# Minibinder mutations against Marinococcus RimI

The target is ribosomal protein S18 acetylase RimI from Marinococcus.

Target sequence: MAVIIRPMKYKDLDRIREVARECWYDAYEGIIPLPAQEMYLSQAYNDEMLMRRISKHTSKVAEVDGEVIGFSDLGPIDDKRTCKMSALYLLPGHQSRGIGKQLFDETLMEEPNAKKIRVYIEEKNTRGQKFYEAQGFEKKEKLQGEFGGYQIPMLIMEKEM

Starting minibinder: RSAKLPILFVFRSEKGDYIFLGPRITFRLRPDGTVEILELDSPELSEEEREEIRRIAEEYLRR

This is the structural model for those sequences.
Amino acid sequence: MAVIIRPMKYKDLDRIREVARECWYDAYEGIIPLPAQEMYLSQAYNDEMLMRRISKHTSKVAEVDGEVIGFSDLGPIDDKRTCKMSALYLLPGHQSRGIGKQLFDETLMEEPNAKKIRVYIEEKNTRGQKFYEAQGFEKKEKLQGEFGGYQIPMLIMEKEM
Amino acid sequence: RSAKLPILFVFRSEKGDYIFLGPRITFRLRPDGTVEILELDSPELSEEEREEIRRIAEEYLRR
């Protein structure tokens, strides 16, 4: 069973949307109402936004036996040498064997000049927080907001490179 | 199709700043009107994009 990490390509777009939807539904059922999830997904993962990611971001997919089961998205380095990781998703059935760390590490290798990686993560996503802490991220700021009438407590976490 | 900088979430920090989060941009607006770009998916903002940020900032500072 081979794991391949490779650049995201235009042929992946439908599958990326499918993976994102499944990951969101699994992670946020009972936390974020489905209509609000679909609004976010349609704005973040429409063709225009995904094509910008392929052309302007460092976006990778994880394949197992030829099937895409996860993806990452690291935005461009800014003038302070900071990059935002806006996506690191794996389907729930594929979270063993360190695929998440492999996807993370290989994505970051493409930005060797980055001094800081930033993520925005929900306070209730304790599994994701523990993953990022294991990669050397620290909690930096609490944010409070609203989405679809629901409170969304968030954290900014950052890793110094 | 006139919205060039979609904003999906608006958050308030404990210090009273606003954070605007979207697929292309994240920026912070402080109570004194200062805007800090936190993330952007291009090397710079167009004039139209700067104007849009200014309008958003003015709207939220009035609240």

All structures and effects described here are computed, not measured by experiment.

## Step 1: S13N/L21V

What do S13N and L21V, in the binder's first and second strands, do together?

Prediction: The pair is less likely to bind, by the model. Ser13 only grazes the target's Glu141, Lys142 and Leu143, while Leu21 rests against its Tyr120. Shorter valine might not reach that ring, but the variant cannot be placed reliably, and neither mutation can be singled out.

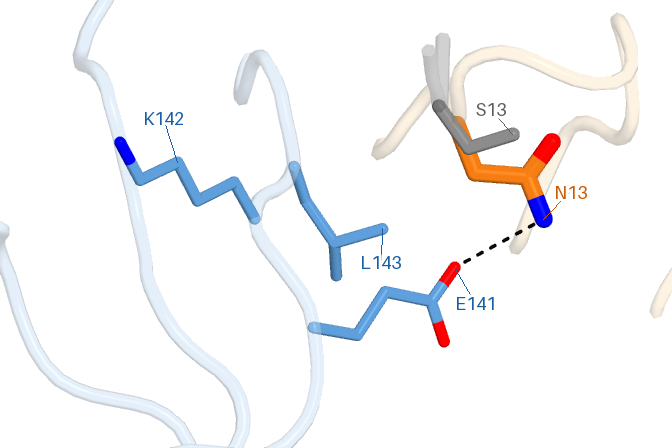
S13N near the target's Glu141, Lys142 and Leu143, with the old side chain gray, the new one orange and target residues blue. Throughout, dashed lines are the polar contacts of just the one model drawn; the description keeps to bonds found in a majority of the models.

## Step 2: R12N/T26Y

How does R12N in the first strand fare alongside T26Y in the third?

Prediction: A large predicted loss. Arg12 pairs backbones with the target's Gln144, and Thr26 hydrogen-bonds to its Lys84 and touches Tyr120. Tyrosine may be too bulky there, though the variant's placement is too uncertain to tell.

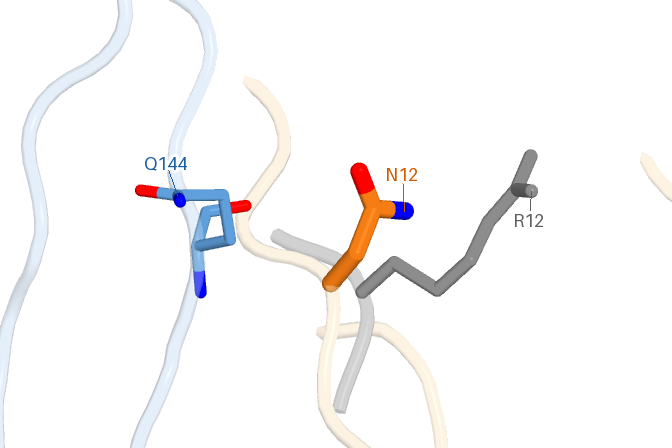
R12N beside the target's Gln144.

## Step 3: F11M

What if F11M puts a flexible chain in the first strand?

Prediction: The modelled interaction gets stronger. Phe11 lies against the target's Leu143, Gln144, Gly145, Ile152 and Met154. Methionine gives up Gln144 and Ile152 but reaches Tyr120, perhaps by bending to fit this largely nonpolar patch. F11M enters the working design.

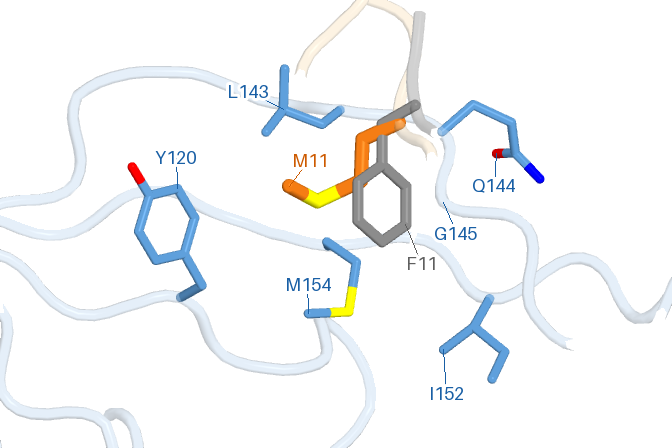
F11M among the target's Tyr120, Leu143, Gly145, Ile152 and Met154.

## Step 4: R12L/D41S

What follows when R12L and the loop mutation D41S each remove a charge?

Prediction: The variant comes out far behind in the prediction. Leu12 keeps the backbone bond to the target's Gln144. Ser41 loses aspartate's salt bridge to the target's Arg52 and only brushes His57 and Pro76, while binder Thr26 and Glu39 leave Tyr120. The lost bridge may matter, but either mutation could be responsible.

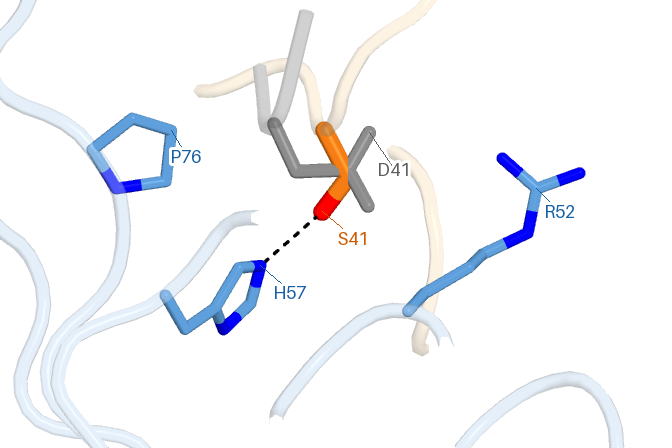
D41S with the target's Arg52, His57 and Pro76.

## Step 5: G22Y

How does the loop after the second strand respond to G22Y?

Prediction: The mutation is expected to reduce affinity sharply. Gly22 hydrogen-bonds through its backbone to the target's Lys84, whereas tyrosine finds no lasting partner. Binder Leu8, Phe9 and Pro23 also lose contacts. The loop may need a backbone shape that glycine adopts most easily.

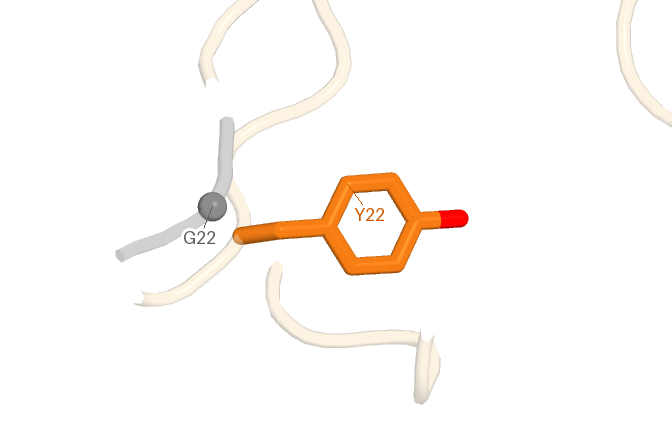
G22Y, with no target residue near enough to draw.

## Step 6: R12H

What does R12H do on its own?

Prediction: Binding becomes much less likely, by the model, and no dependable arrangement of the complex emerges. Arg12 meets the target's Gln144 through its backbone, which histidine could also do, so the contacts do not explain this result.

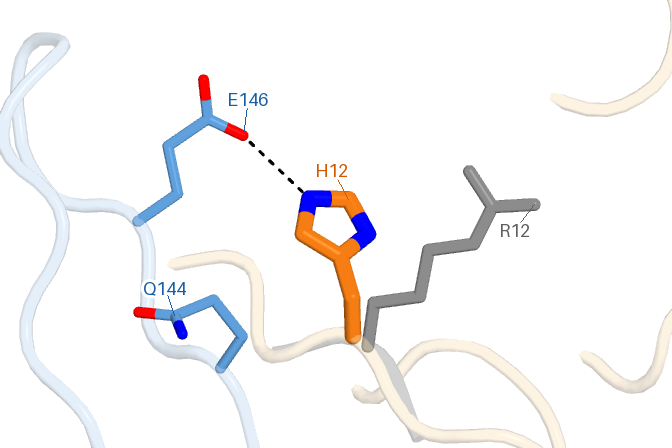
R12H near the target's Gln144 and Glu146.

## Step 7: D41E

What happens when D41E lengthens the acidic loop residue?

Prediction: The modelled interaction is essentially unchanged. Glutamate keeps the salt bridge to the target's Arg52 and the contact with Pro76, hydrogen-bonds to His57 and reaches Lys56, while binder Thr26 leaves Tyr120. Either acid seems to suit this basic patch. The working design keeps Asp41.

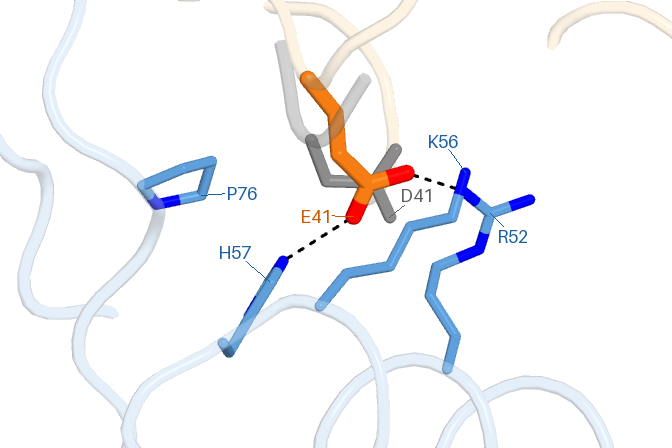
D41E with the target's Arg52, Lys56, His57 and Pro76.

## Step 8: P23N

What comes of P23N, which makes a loop position polar?

Prediction: A steep predicted loss. Pro23 rests on the target's Met49. Asparagine instead hydrogen-bonds with the target's Ala44, Arg53 and His57, but binder Ile19 loses Leu143, and Leu21 and Thr26 lose Tyr120. Proline's rigidity may hold the neighboring strands in place.

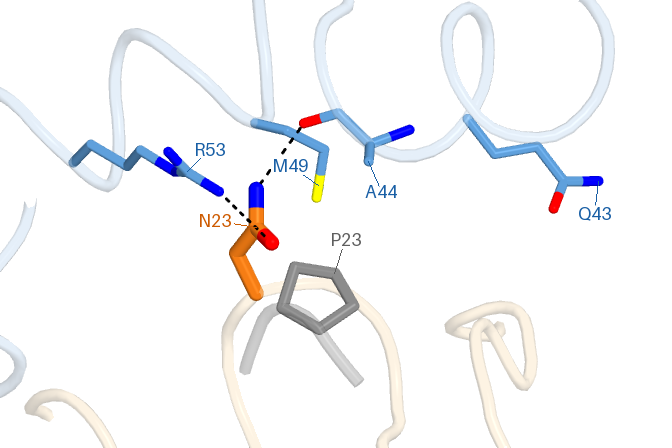
P23N near the target's Gln43, Ala44, Met49 and Arg53.

## Step 9: M11I

How does the branched side chain of M11I compare in the first strand?

Prediction: The modelled interaction gets much weaker. Isoleucine retains the target's Tyr120 and Leu143 but misses Gly145 and Met154, which both methionine and phenylalanine touch. Reach appears to matter here. Binder Arg28 also loses its salt bridge to the target's Glu141.

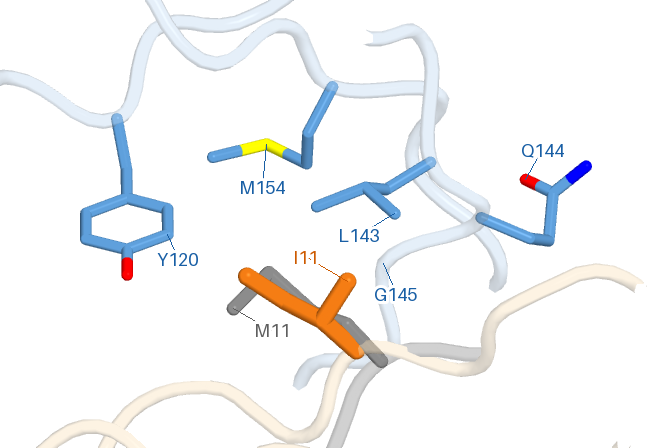
M11I among the target's Tyr120, Leu143, Gly145 and Met154.

## Step 10: L8I

What does L8I, a swap of isomers in the first strand, change?

Prediction: It comes out about level. Leu8 touches the target's Tyr40, Gln43 and Ala44. Isoleucine keeps Tyr40 and trades the others for Phe147, while binder Phe9 leaves Tyr40. These nonpolar exchanges seem to balance, and Leu8 stays.

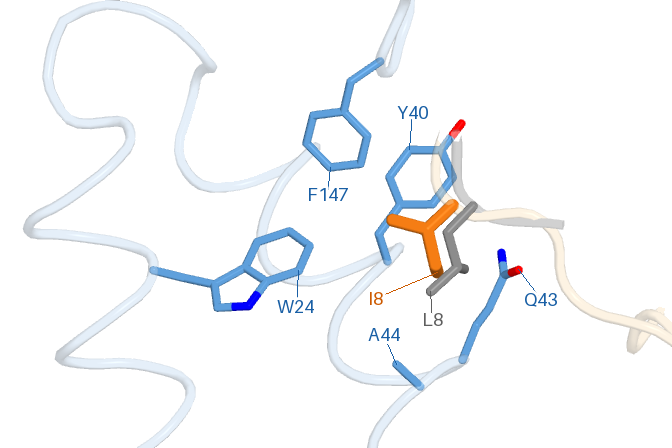
L8I with the target's Tyr40, Gln43, Ala44 and Phe147.

## Step 11: F9I

What about F9I, which removes a ring from the same strand?

Prediction: A predicted gain. Phe9 contacts the target's Tyr40 and Phe147, while isoleucine contacts Tyr40, Gly145 and Met154. A compact, branched side chain favors strand geometry and may sit more snugly here. The working design now carries F9I and F11M.

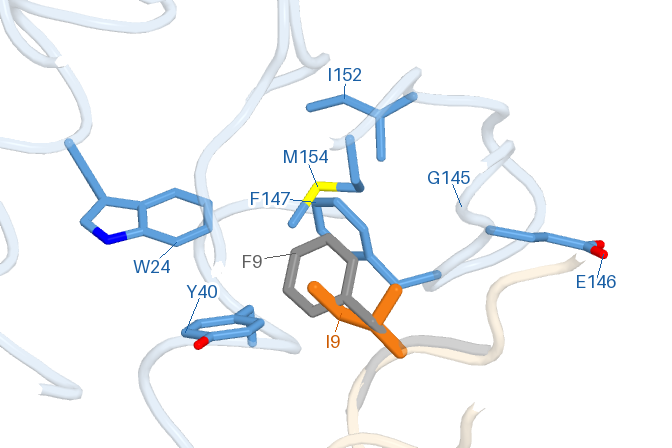
F9I among the target's Tyr40, Gly145, Phe147 and Met154.

## Step 12: E39F/L45P

How does E39F in the fourth strand combine with L45P in the following loop?

Prediction: The pair falls far behind. Glu39 touches the target's Lys84, forms a salt bridge with Arg118 and hydrogen-bonds to Tyr120. Phenylalanine gives up those polar bonds and lies against Pro76 and Lys84. Neither Leu45 nor Pro45 engages the target consistently, yet binder Gly22 loses its bond to Lys84. This step alone cannot separate the two mutations.

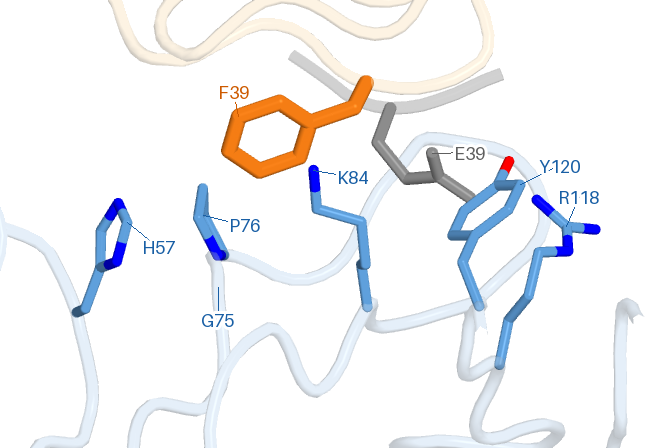
E39F near the target's Pro76, Lys84, Arg118 and Tyr120.

## Step 13: E39F/E49D

And if E39F is paired with E49D, in the binder's helix?

Prediction: This pair is expected to enhance affinity. Phe39 again forfeits glutamate's polar bonds and covers the target's Gly75, Pro76 and Lys84, plausibly a good surface for a flat ring. Binder Asp41 and Ser42 gain hydrogen bonds to the target's His57 and Arg52, respectively. Binder position 49 stays off the interface with either acid.

The contrast with step 12 suggests that Pro45 was harmful there, perhaps by distorting the loop, although E39F is never tested alone. Both E39F and E49D join the working design.

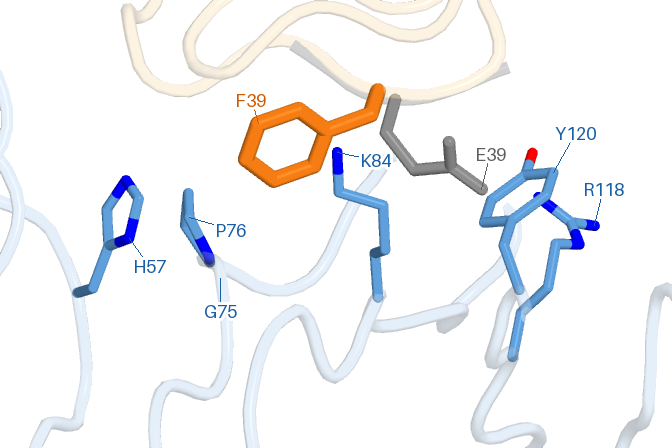
E39F with the target's Gly75, Pro76, Lys84, Arg118 and Tyr120.

## Step 14: L8I/R28F

What results from L8I together with R28F in the third strand?

Prediction: Affinity is expected to drop greatly. Phe28 cannot replace arginine's salt bridge to the target's Glu141, and Ile8 leaves Tyr40, Gln43 and Ala44 to skim Glu146. The binder shifts, with Ile19 and Leu21 losing their contacts. L8I was neutral earlier, which points toward R28F, but the surrounding sequence has since changed.

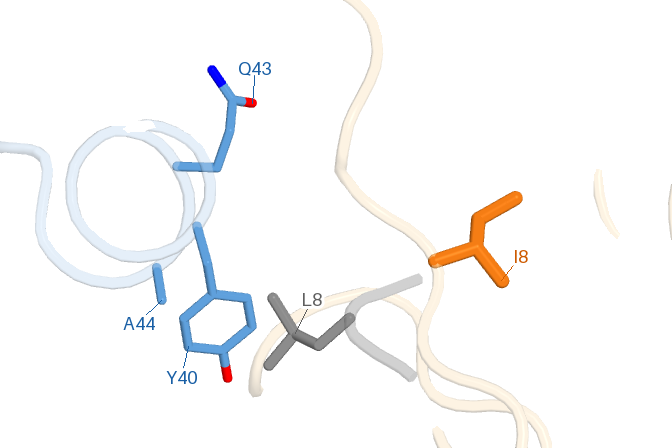
L8I near the target's Tyr40, Gln43 and Ala44.

## Step 15: S13K

What is the effect of S13K, a long, positive side chain in the first strand?

Prediction: A large predicted loss, with the binder's position left uncertain. Ser13 makes only glancing contact with the target's Glu141, Lys142 and Leu143. Both lysine here and asparagine in step 1 are larger than serine, so room may be limited.

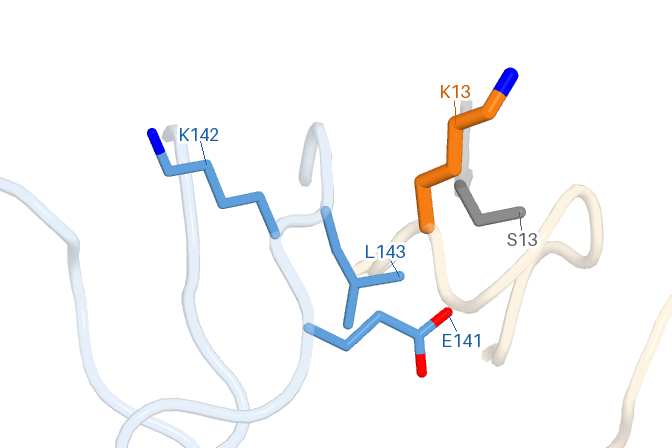
S13K laid onto the earlier design's pose, beside the target's Glu141, Lys142 and Leu143.

## Step 16: L38F

How does L38F fare in the fourth strand?

Prediction: The variant is far less likely to bind, by the model, and has no trustworthy docked structure. Leu38 sits at the fringe of the target's Asp78, Arg118 and Tyr120. A ring might crowd them, but such light contacts leave the cause open.

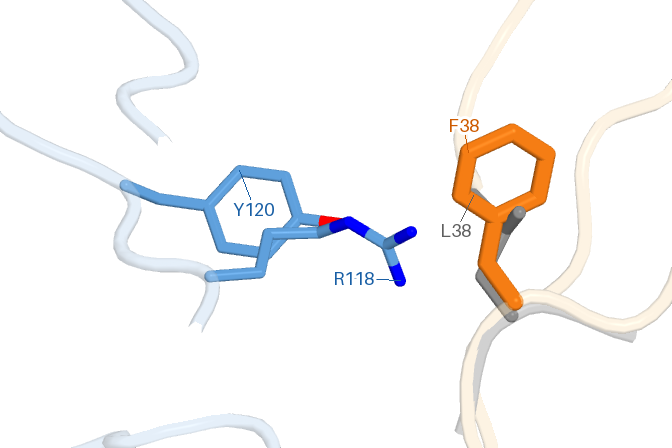
L38F near the target's Arg118 and Tyr120.

## The final design

The best design, from step 13, carries F9I/F11M/E39F/E49D. It comes out far ahead of the start in the prediction, with a confidently modelled interface.

Final sequence: RSAKLPILIVMRSEKGDYIFLGPRITFRLRPDGTVEILFLDSPELSEEDREEIRRIAEEYLRR

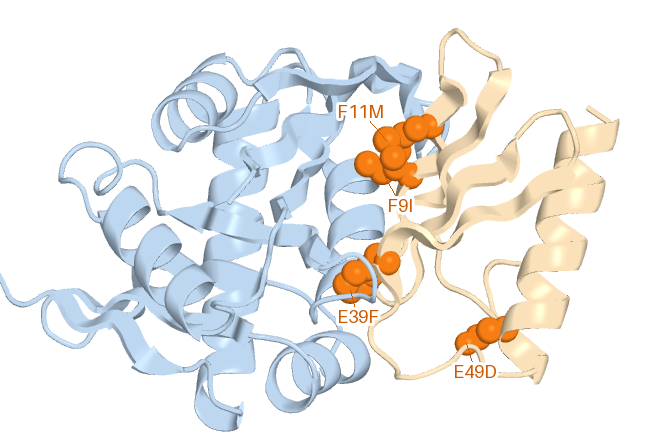
The final complex, with the target pale blue, the binder pale orange and side chains that differ from the start as orange spheres.

## What does this target want from a binder?

The predictions favor a strand that pairs backbones with the target's Gln144 and Glu146, here through binder Arg12 and Val10. Its side chains should be nonpolar and well fitted: leucine or isoleucine at 8 and compact isoleucine at 9, both against the target's Tyr40, and long, flexible methionine at 11, spanning Tyr120 to Met154. Binder Ile19 and Leu21 extend this surface over the target's Leu143 and Tyr120.

Around that core, the predictions favor the binder's Gly22 and Pro23 loop, Thr26 bonded to the target's Lys84, Arg28 opposite Glu141, and an acid at 41 facing Arg52. Phe39 over the target's Gly75 and Pro76 is favored in the company of Asp49.

They argue against isoleucine at binder position 11, larger residues at 13, 22 or 38, asparagine at 23 and probably proline at 45. Arg12 is best kept too, since every variant that replaces it falls far behind in the prediction, though only histidine is tested alone.